# Editing an antibody Fv against a Mesorhizobium DUF3606 protein

The target is a DUF3606 domain-containing protein from an unclassified Mesorhizobium.

Target sequence: MQLPSTSLGYPYDVEAFGEKHGISREAAEVILHTNGPSRQKCDSAARSFVDFRNLREATVKPPAPSIK

Starting Fv, numbered sequentially along each chain: VH: EVQLVQSGAEVKKPGSSVKVSCKASGGTLIIDQISWVRQAPGQGLEWMGGIILFFDKTNYAQKFQGRVTITADESTSTAYMELSSLRSEDTAVYYCARIDLLYPDVSPSWGQGTLVTVSS VL: NFMLTQPHSVSESPGKTVTISCTRSSGSIGYNYVYWYQQRPGSAPTTVIYRNNKRPSGVPDRFSGSIDSSSNSASLTISGLKTEDEADYYCQSYDSGLTYYVFGGGTKLTVL

Modelled complex:
């Protein structure tokens, strides 16, 4: 489903875009500002930002081995 | 929690430049918004500019455009603010501040401040 | 760009409630987050409210933030005032795309 557009000229509403991708409103705002008017470019940029988060979490918290 | 540790106080002559560092510990700078904010004696907080390294995005307040340069080094988790053509009015405490763009429920952090004194 | 206007000073007695206003000159206050910072003399600012109404860990629940679209303003409310709350308070917001940040002029809170 498509998210609503805004009067700011962004292809998505900032709040809705942030919720869609699980990112802060501020990150959503930067992505929409930089990559609009294309919805596809905005969605791609958000996925790249989220992929960096997932990559960082994988490298920061390795599972601890059990001694048992 | 990310802690921001700034470089020490400096005394500078008019016409020179100063470069203040802000090192993040316990986190990364690359996905954060880092701002530089100054406070002259007895005055309020004044935003100078900011950087988001992940987006290759740097912005400056119009008042400082042409005199301020903000950079960051991912490998050392350190942001820098350089202010050129110093004058006595630039005497202030300079702060870095961080907003986490990755996690919506993380509060901002502030550096301890760096006093820059410009005197002849 | 826009301005954020705060009262220069407010005062109130211990145990009472104070509200510090932060009025945005252009654009809607509700579109961009408002942050509130406390600064005691000789110290760096600390965050008491972020993203309109969220409290950092360690900030007492007597601190609260709110947005009023009809007056285009944000408010910091401190209930049960304590003498330790005596400080300068700054609001802060940003413009579209995080291209520009603005601080309010600051409010000196005196607890009599």
């Amino acid at each position: 489903m498509q998210l609503p557009s805004t009067s700011l000229g962004y292809p998505y509403d900032v709040e809705a875009f942030g919720e869609k991708h699980g990112i802060s409103r501020e990150a959503a705002e930067v992505i929409l500002h930089t990559n609009g008017p294309s919805r596809q470019k905005c969605d791609s940029a958000a996925r790249s930002f989220v992929d960096f988060r997932n990559l960082r979490e994988a490298t920061v918290k390795p599972p601890a081995p059990s001694i048992k | 929690e990310v802690q921001l540790v700034q470089s020490g106080a400096e005394v500078k002559k008019p016409g020179s430049s100063v470069k203040v560092s802000c090192k993040a510990s316990g986190g990364t700078l690359i996905i954060d918004q880092i701002s530089w904010v100054r406070q002259a004696p007895g005055q309020g907080l004044e935003w100078m500019g900011g950087i988001i390294l992940f987006f290759d995005k740097t912005n400056y307040a119009q008042k400082f455009q042409g005199r301020v340069t903000i950079t960051a080094d991912e490998s050392t988790s350190t942001a820098y603010m350089e202010l050129s053509s110093l004058r006595s009015e630039d005497t202030a405490v300079y702060y870095c501040a961080r907003i986490d763009l990755l996690y919506p429920d993380v509060s901002p952090s502030w550096g301890q401040g760096t006093l820059v004194t410009v005197s002849s | 760009n826009f301005m954020l206007t705060q009262p220069h000073s407010v005062s109130e007695s211990p145990g009472k409630t104070v509200t510090i206003s932060c009025t945005r000159s252009s654009g809607s206050i509700g579109y961009n987050y408002v942050y509130w910072y406390q600064q005691r003399p000789g110290s760096a600012p600390t965050t008491v409210i972020y993203r309109n109404n969220k409290r950092p860990s360690g900030v007492p629940d007597r601190f609260s933030g709110s947005i009023d679209s009809s007056s285009n303003s944000a408010s910091l409310t401190i209930s049960g005032l304590k003498t330790e709350d005596e400080a300068d308070y700054y609001c802060q917001s940003y413009d579209s795309g995080l291209t520009y940040y603005v601080f309010g002029g600051g409010t000196k809170l005196t607890v009599l």

All structures and binding effects described here, however plausible, are computed predictions rather than measurements.

## CDR-H1, CDR-H3 and CDR-L1

Q: The starting design is the current lead. What does heavy T28Y, in CDR-H1, do to it?

A: Predicted affinity stays about the same. Heavy Thr28 rests against target Arg56, and the much larger tyrosine does likewise without finding another partner. The edit is not kept.

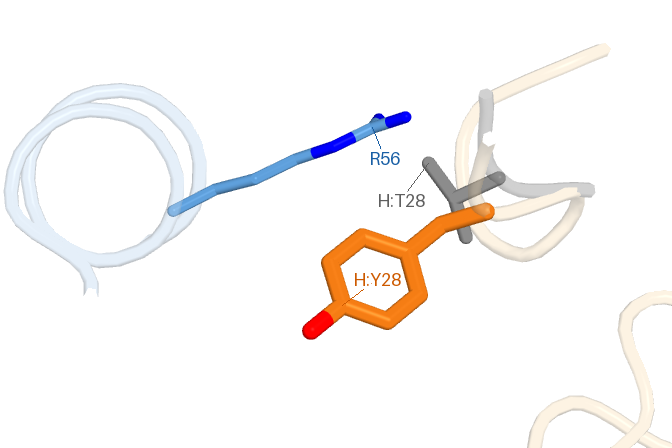
Heavy T28Y is shown beside target Arg56, with the old side chain gray, the new one orange and the target residue blue. Here and below, any dashes link polar atoms that lie close in one sampled model; only those that persist from model to model count as bonds in the text.

Q: How does heavy L102K, which puts a positive charge into CDR-H3, fare?

A: The modelled interface improves, and this mutant becomes the current lead. Heavy Leu102 lies against target Arg53. Lysine keeps that packing and adds a backbone hydrogen bond to it, while heavy Ile31 also comes into contact with Arg53. Lysine beside arginine may look unpromising, but its long hydrocarbon stem can plausibly stand in for leucine while the charged tip stays clear.

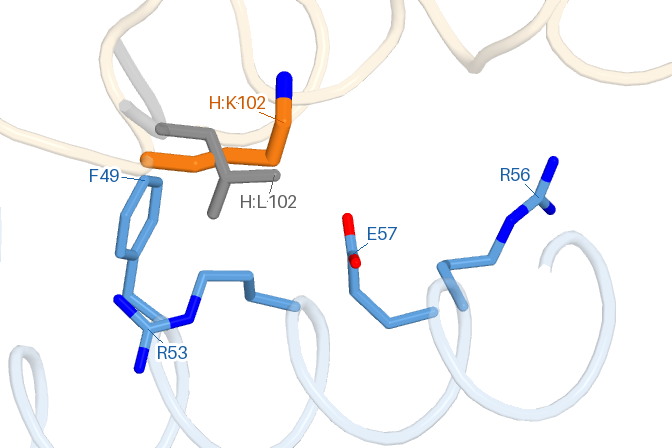
Heavy L102K is shown with target Phe49, Arg53, Arg56 and Glu57.

Q: What follows from heavy T28I, which trades a hydroxyl for more hydrocarbon?

A: The edit is computed to be neutral and is dropped. Isoleucine keeps threonine's contact with target Arg56 and also reaches Glu57. A nonpolar group probably gains little by touching these charged residues.

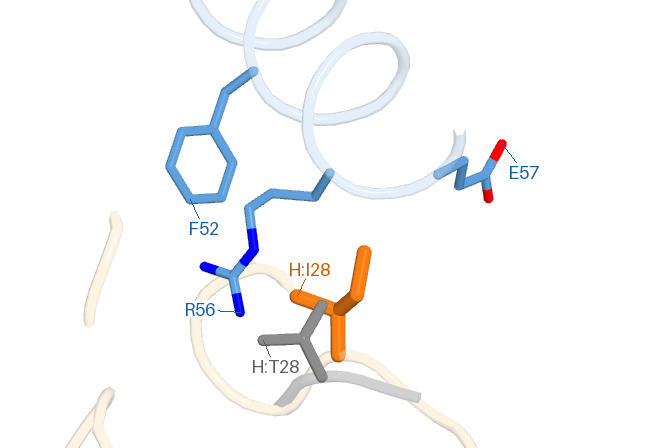
Heavy T28I is shown with target Phe52, Arg56 and Glu57.

Q: What happens when heavy I31L in CDR-H1 is paired with light N32F in CDR-L1?

A: Predicted affinity increases, and both edits enter the current lead. Heavy Leu31 meets the same target residues as isoleucine did: Phe49, Phe52 and Arg53. Light Asn32 only grazes target Arg25 and Glu29, and its replacement has no lasting target contact. Nearby, light Tyr31 gains packing with target Val14 and a hydrogen bond to Glu29, and light Leu98 gains contact with Glu29.

Leucine may fit the aromatic patch better, or phenylalanine may reposition the light-chain loops. This mutant cannot separate the two.

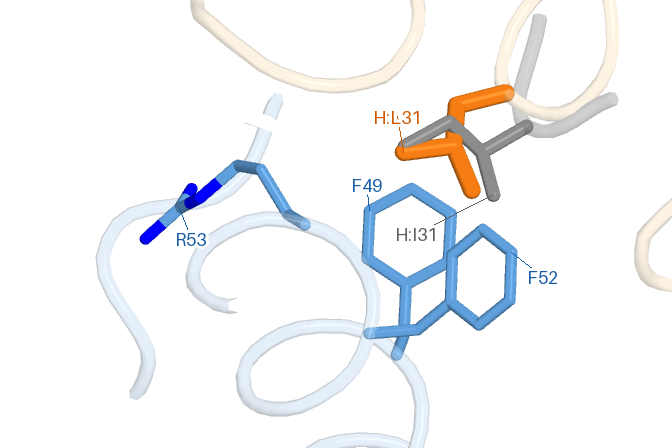
Heavy I31L is shown with target Phe49, Phe52 and Arg53.

## CDR-H2 and the light-chain loops

Q: What is the effect of heavy F55N, which replaces a CDR-H2 ring with an amide?

A: The modelled interface deteriorates sharply, so the current lead stands. Heavy Phe55 spans target Val30, Ile31 and Phe49, whereas asparagine merely brushes Val30 and Thr34. Heavy Ile52 picks up contact with target Val30, but heavy Lys57 loses it, and light Tyr31 and Tyr94 stop packing against target Val14 and Glu26, respectively. A small polar side chain appears unable to cover this hydrophobic patch.

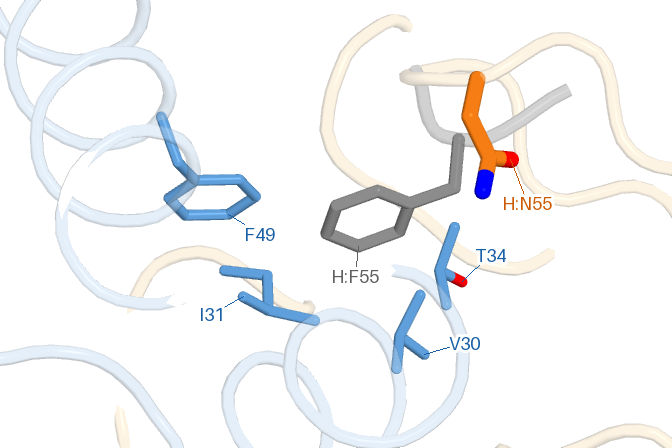
Heavy F55N is shown with target Val30, Ile31, Thr34 and Phe49.

Q: How do light R51Y in CDR-L2 and light G97K in CDR-L3 perform together?

A: The pair is computed to be unfavorable, and neither edit is kept. Light Arg51 forms a salt bridge with target Glu26. Tyrosine hydrogen-bonds to that glutamate and lies against both it and Arg25, but offers no countercharge. Light Gly97 has a backbone hydrogen bond to target Glu29, which lysine exchanges for a glancing touch on His33.

Heavy Ile99 gains contact with target Glu26, and heavy Pro104 with target Gly22 and Ile23. Meanwhile heavy Lys57 loses target Val30, and light Tyr31 loses target Val14 and Glu29. Either edit could explain the decline, which the added packing does not offset.

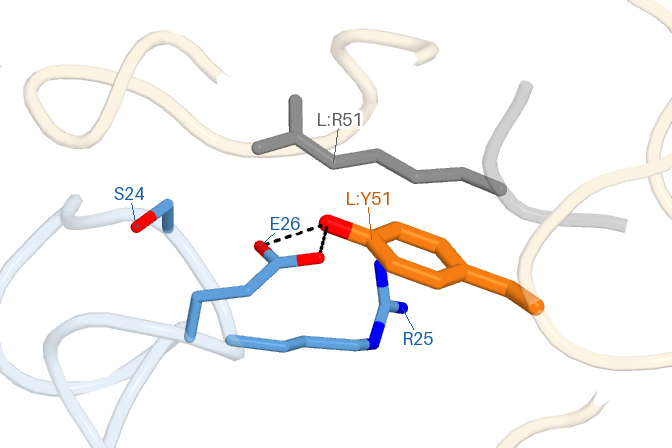
Light R51Y is shown with target Ser24, Arg25 and Glu26.

Q: What comes of combining heavy F54L in CDR-H2 with light G27L in CDR-L1?

A: Predicted affinity decreases greatly, and the mutant is set aside. In the current lead, heavy Phe54 sits against target Phe49 and Phe52, while light Gly27 makes no consistent target contact. The mutant cannot be placed reliably on the target, so its contacts are unknown. Losing ring-to-ring packing is one possible cause, and distorting a loop by replacing glycine is another.

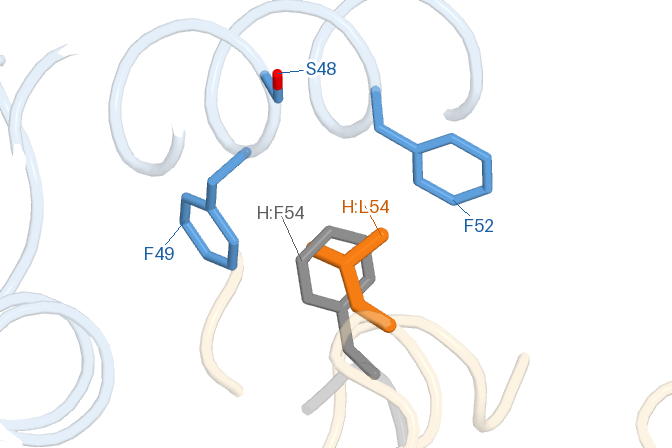
Heavy F54L is shown with target Ser48, Phe49 and Phe52.

Q: What does light S96F, a new ring in CDR-L3, do?

A: The modelled interface is about as good as before, and serine stays. Light Ser96 skims target Leu8, Tyr10, Glu29 and His33. Phenylalanine settles against Leu8, but that hydrophobic contact seems to bring no net benefit.

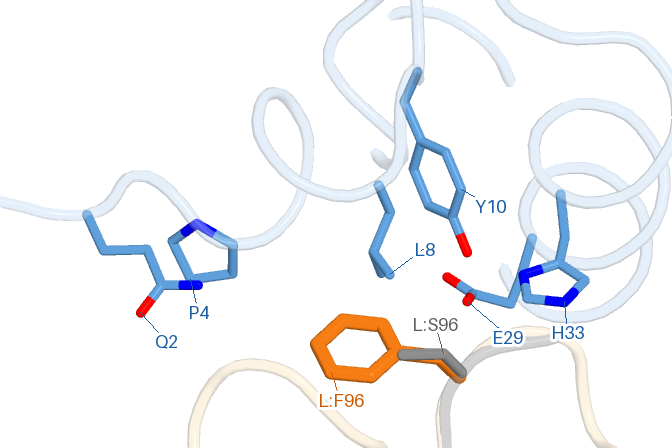
Light S96F is shown with nearby target residues, including Leu8, Tyr10, Glu29 and His33.

## Around target Phe52 to Glu57, with CDR-L1

Q: How does heavy Y103D, which places an acid in CDR-H3, turn out?

A: Predicted affinity decreases, and the edit is rejected. Heavy Tyr103 lies along target Arg53 and Glu57 and hydrogen-bonds to the latter. Aspartate holds neither, probably because it is too short and shares the glutamate's charge. New packing of heavy Lys102 with target Phe49, and of heavy Pro104 with target Ser24, does not make up the loss.

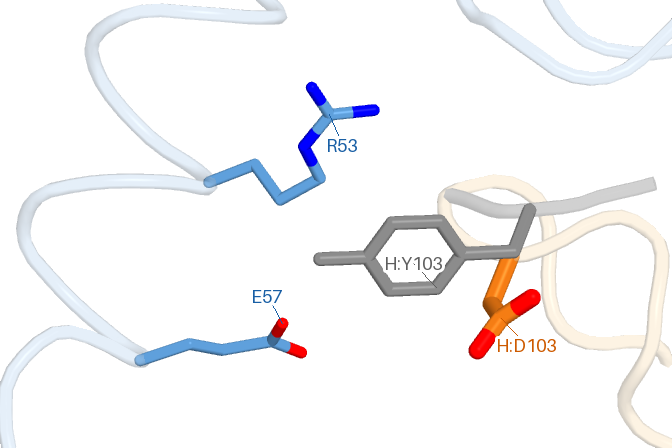
Heavy Y103D is shown with target Arg53 and Glu57.

Q: And heavy Y103H, which puts a smaller ring at the same position?

A: This edit is computed to be strongly unfavorable, so tyrosine remains. Histidine keeps a hydrogen bond to target Glu57 but loses the packing on Arg53 and Glu57. Heavy Lys57 also parts from target Val30, and light Tyr31 and Leu98 lose contacts with target Glu29. Both replacements suggest that tyrosine's broad ring matters and a hydrogen bond alone is insufficient. The local contacts do not explain why histidine fares worse than aspartate.

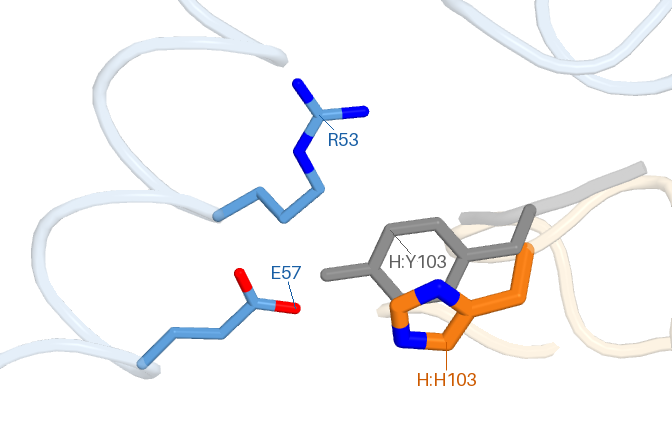
Heavy Y103H is shown with target Arg53 and Glu57.

Q: What results from heavy I30S in CDR-H1 together with light F32N, which restores the original CDR-L1 residue?

A: Predicted affinity hardly moves, and the current lead is retained. Serine touches target Phe52 just as heavy Ile30 does. Light Asn32 makes a hydrogen bond to target Glu29 that phenylalanine lacks, while light Tyr31 loses its own bond to Glu29 and its contact with target Val14. Both positions look tolerant, although opposing effects could be cancelling.

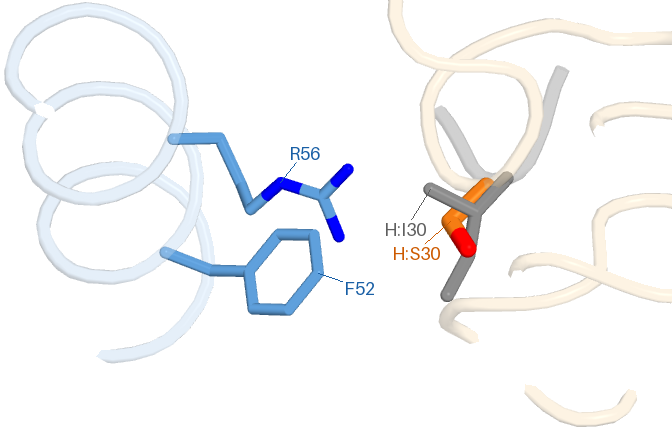
Heavy I30S is shown with target Phe52 and Arg56.

Q: What does heavy T28H do in CDR-H1?

A: It is computed to make no real difference and is not adopted. In the current lead, heavy Thr28 only just reaches target Arg56, and histidine makes fuller contact. With tyrosine, isoleucine and histidine all neutral, packing from this position seems to matter little.

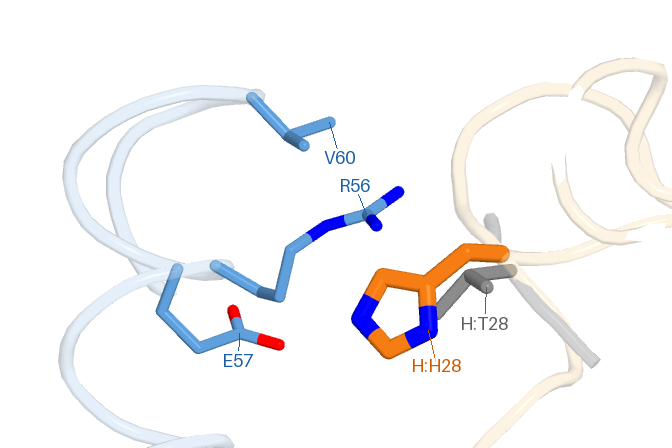
Heavy T28H is shown with target Arg56, Glu57 and Val60.

## The light chain along target Arg25 to His33

Q: What is the effect of light Y33N, which replaces a CDR-L1 ring with an amide?

A: The modelled interface improves, making this mutant the current lead. Light Tyr33 presses against target Arg25 and Glu26, whereas asparagine hydrogen-bonds to Glu26. Light Tyr94 gains a hydrogen bond to the same glutamate, although light Tyr31 loses its contacts with target Val14 and Glu29. A carboxylate at an interface needs partners to replace water, so well-placed donors probably suit it better than bulk.

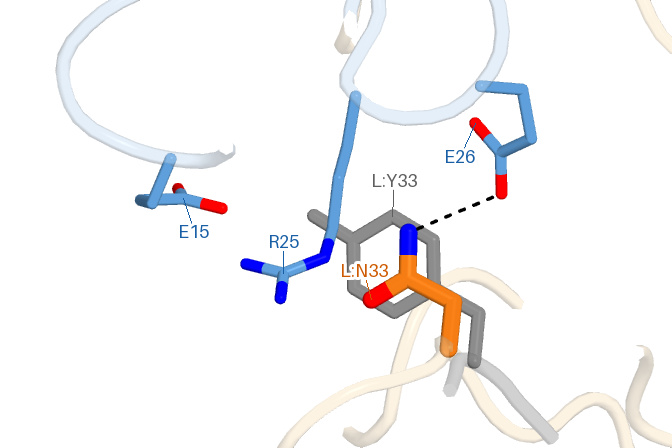
Light Y33N is shown with target Glu15, Arg25 and Glu26.

Q: How does light T99N, a swap of small polar residues in CDR-L3, fare?

A: Predicted affinity is essentially unchanged, and threonine stays. Light Thr99 has no persistent target contact in the current lead, and asparagine only grazes target His33, so there seems little to gain or lose.

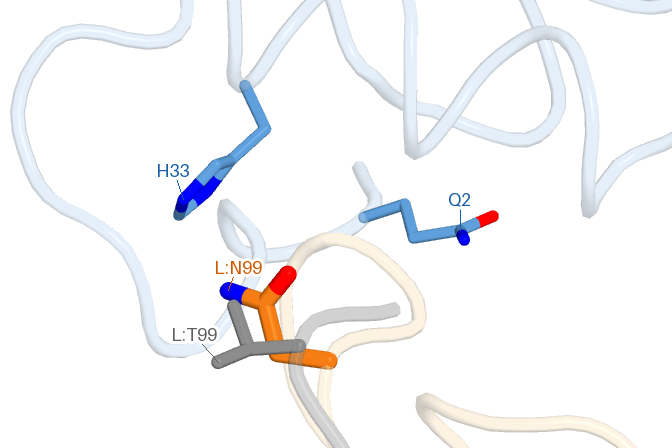
Light T99N is shown with target Gln2 and His33.

Q: What happens when light G97K is made on its own?

A: Predicted affinity decreases steeply, and glycine is retained. The backbone hydrogen bond to target Glu29 disappears, and lysine finds no stable partner despite its complementary charge. A new hydrogen bond from heavy Thr28 to target Arg56 does not compensate. Glycine may allow a CDR-L3 backbone shape that lysine cannot easily adopt.

This edit could account for the earlier decline alongside light R51Y. The lead has changed since then, however, and the effect of R51Y alone remains unknown.

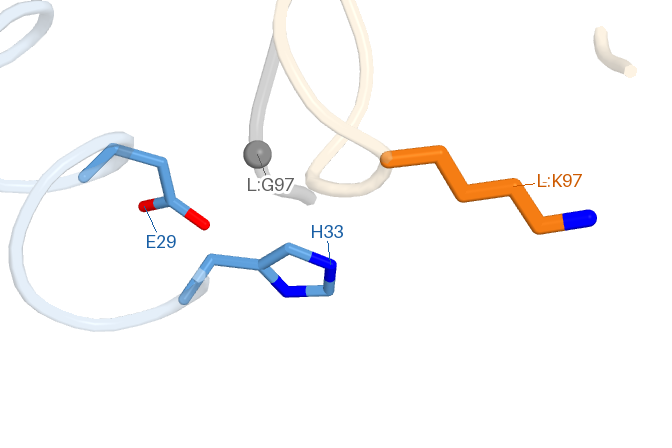
Light G97K is shown with target Glu29 and His33.

Q: What follows from light Y94N, which replaces a CDR-L3 ring with an amide?

A: The modelled interface holds level, and the edit is not carried forward. Light Tyr94 both touches and hydrogen-bonds to target Glu26, while asparagine makes no regular contact. Heavy Ile99 and light Arg51 gain packing against that glutamate, and light Asn33 switches its hydrogen bond from target Glu26 to Arg25. This rearrangement may absorb the loss.

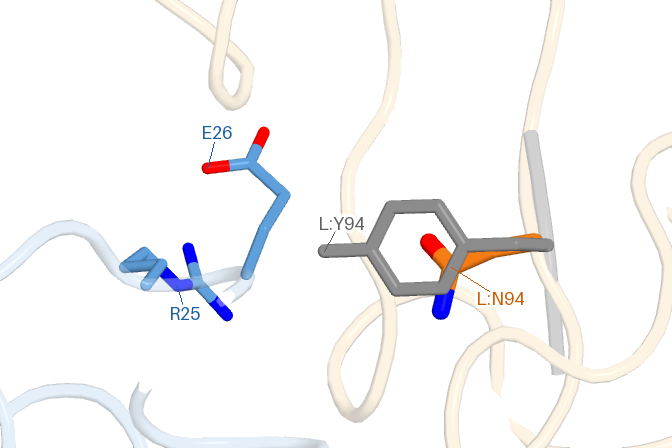
Light Y94N is shown with target Arg25 and Glu26.

## The whole interface

The best design carries heavy I31L and L102K with light N32F and Y33N. Its modelled interface is confidently placed and greatly improved over the start.

Final sequence: VH: EVQLVQSGAEVKKPGSSVKVSCKASGGTLILDQISWVRQAPGQGLEWMGGIILFFDKTNYAQKFQGRVTITADESTSTAYMELSSLRSEDTAVYYCARIDLKYPDVSPSWGQGTLVTVSS VL: NFMLTQPHSVSESPGKTVTISCTRSSGSIGYFNVYWYQQRPGSAPTTVIYRNNKRPSGVPDRFSGSIDSSSNSASLTISGLKTEDEADYYCQSYDSGLTYYVFGGGTKLTVL

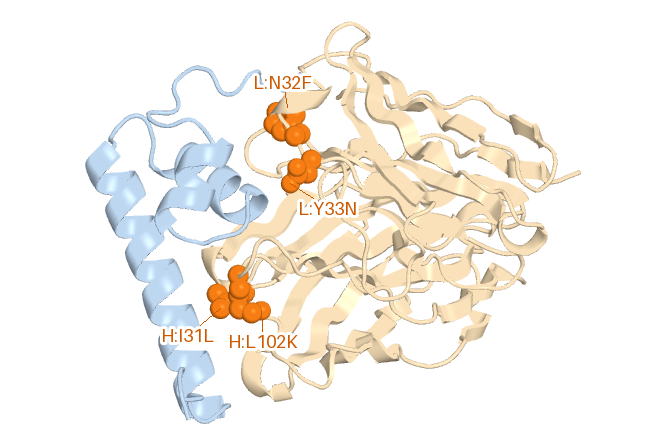
The final complex is shown with the target pale blue, the binder pale orange and the side chains that differ from the start as orange spheres.

On the hydrophobic patch of target Val30, Ile31, Phe49 and Phe52, the predictions favor large nonpolar side chains. Heavy Phe55 has the clearest support. Heavy Phe54 and Leu31 cover the same patch, though each is tested only in a paired edit.

Along target Arg53 and Glu57, they favor side chains long or broad enough to lie against the charged residues, with hydrogen bonds as well: lysine at heavy 102 and tyrosine at heavy 103. Heavy Glu74, in the framework, adds a salt bridge to target Arg56 whose value is untested.

Around target Glu26, they favor polar partners: a compact amide at light 33, alongside light Tyr35, Arg51 and the replaceable Tyr94. Backbone hydrogen bonds flank this site, from heavy Leu101 to target Ser24, light Tyr31 to target Arg25, and light Gly97 to target Glu29.

The predictions argue against a small polar residue at heavy 55, aspartate or histidine at heavy 103, and lysine in place of light Gly97. Extra bulk at heavy 28 or light 96 can add contact, but brings no expected gain in affinity.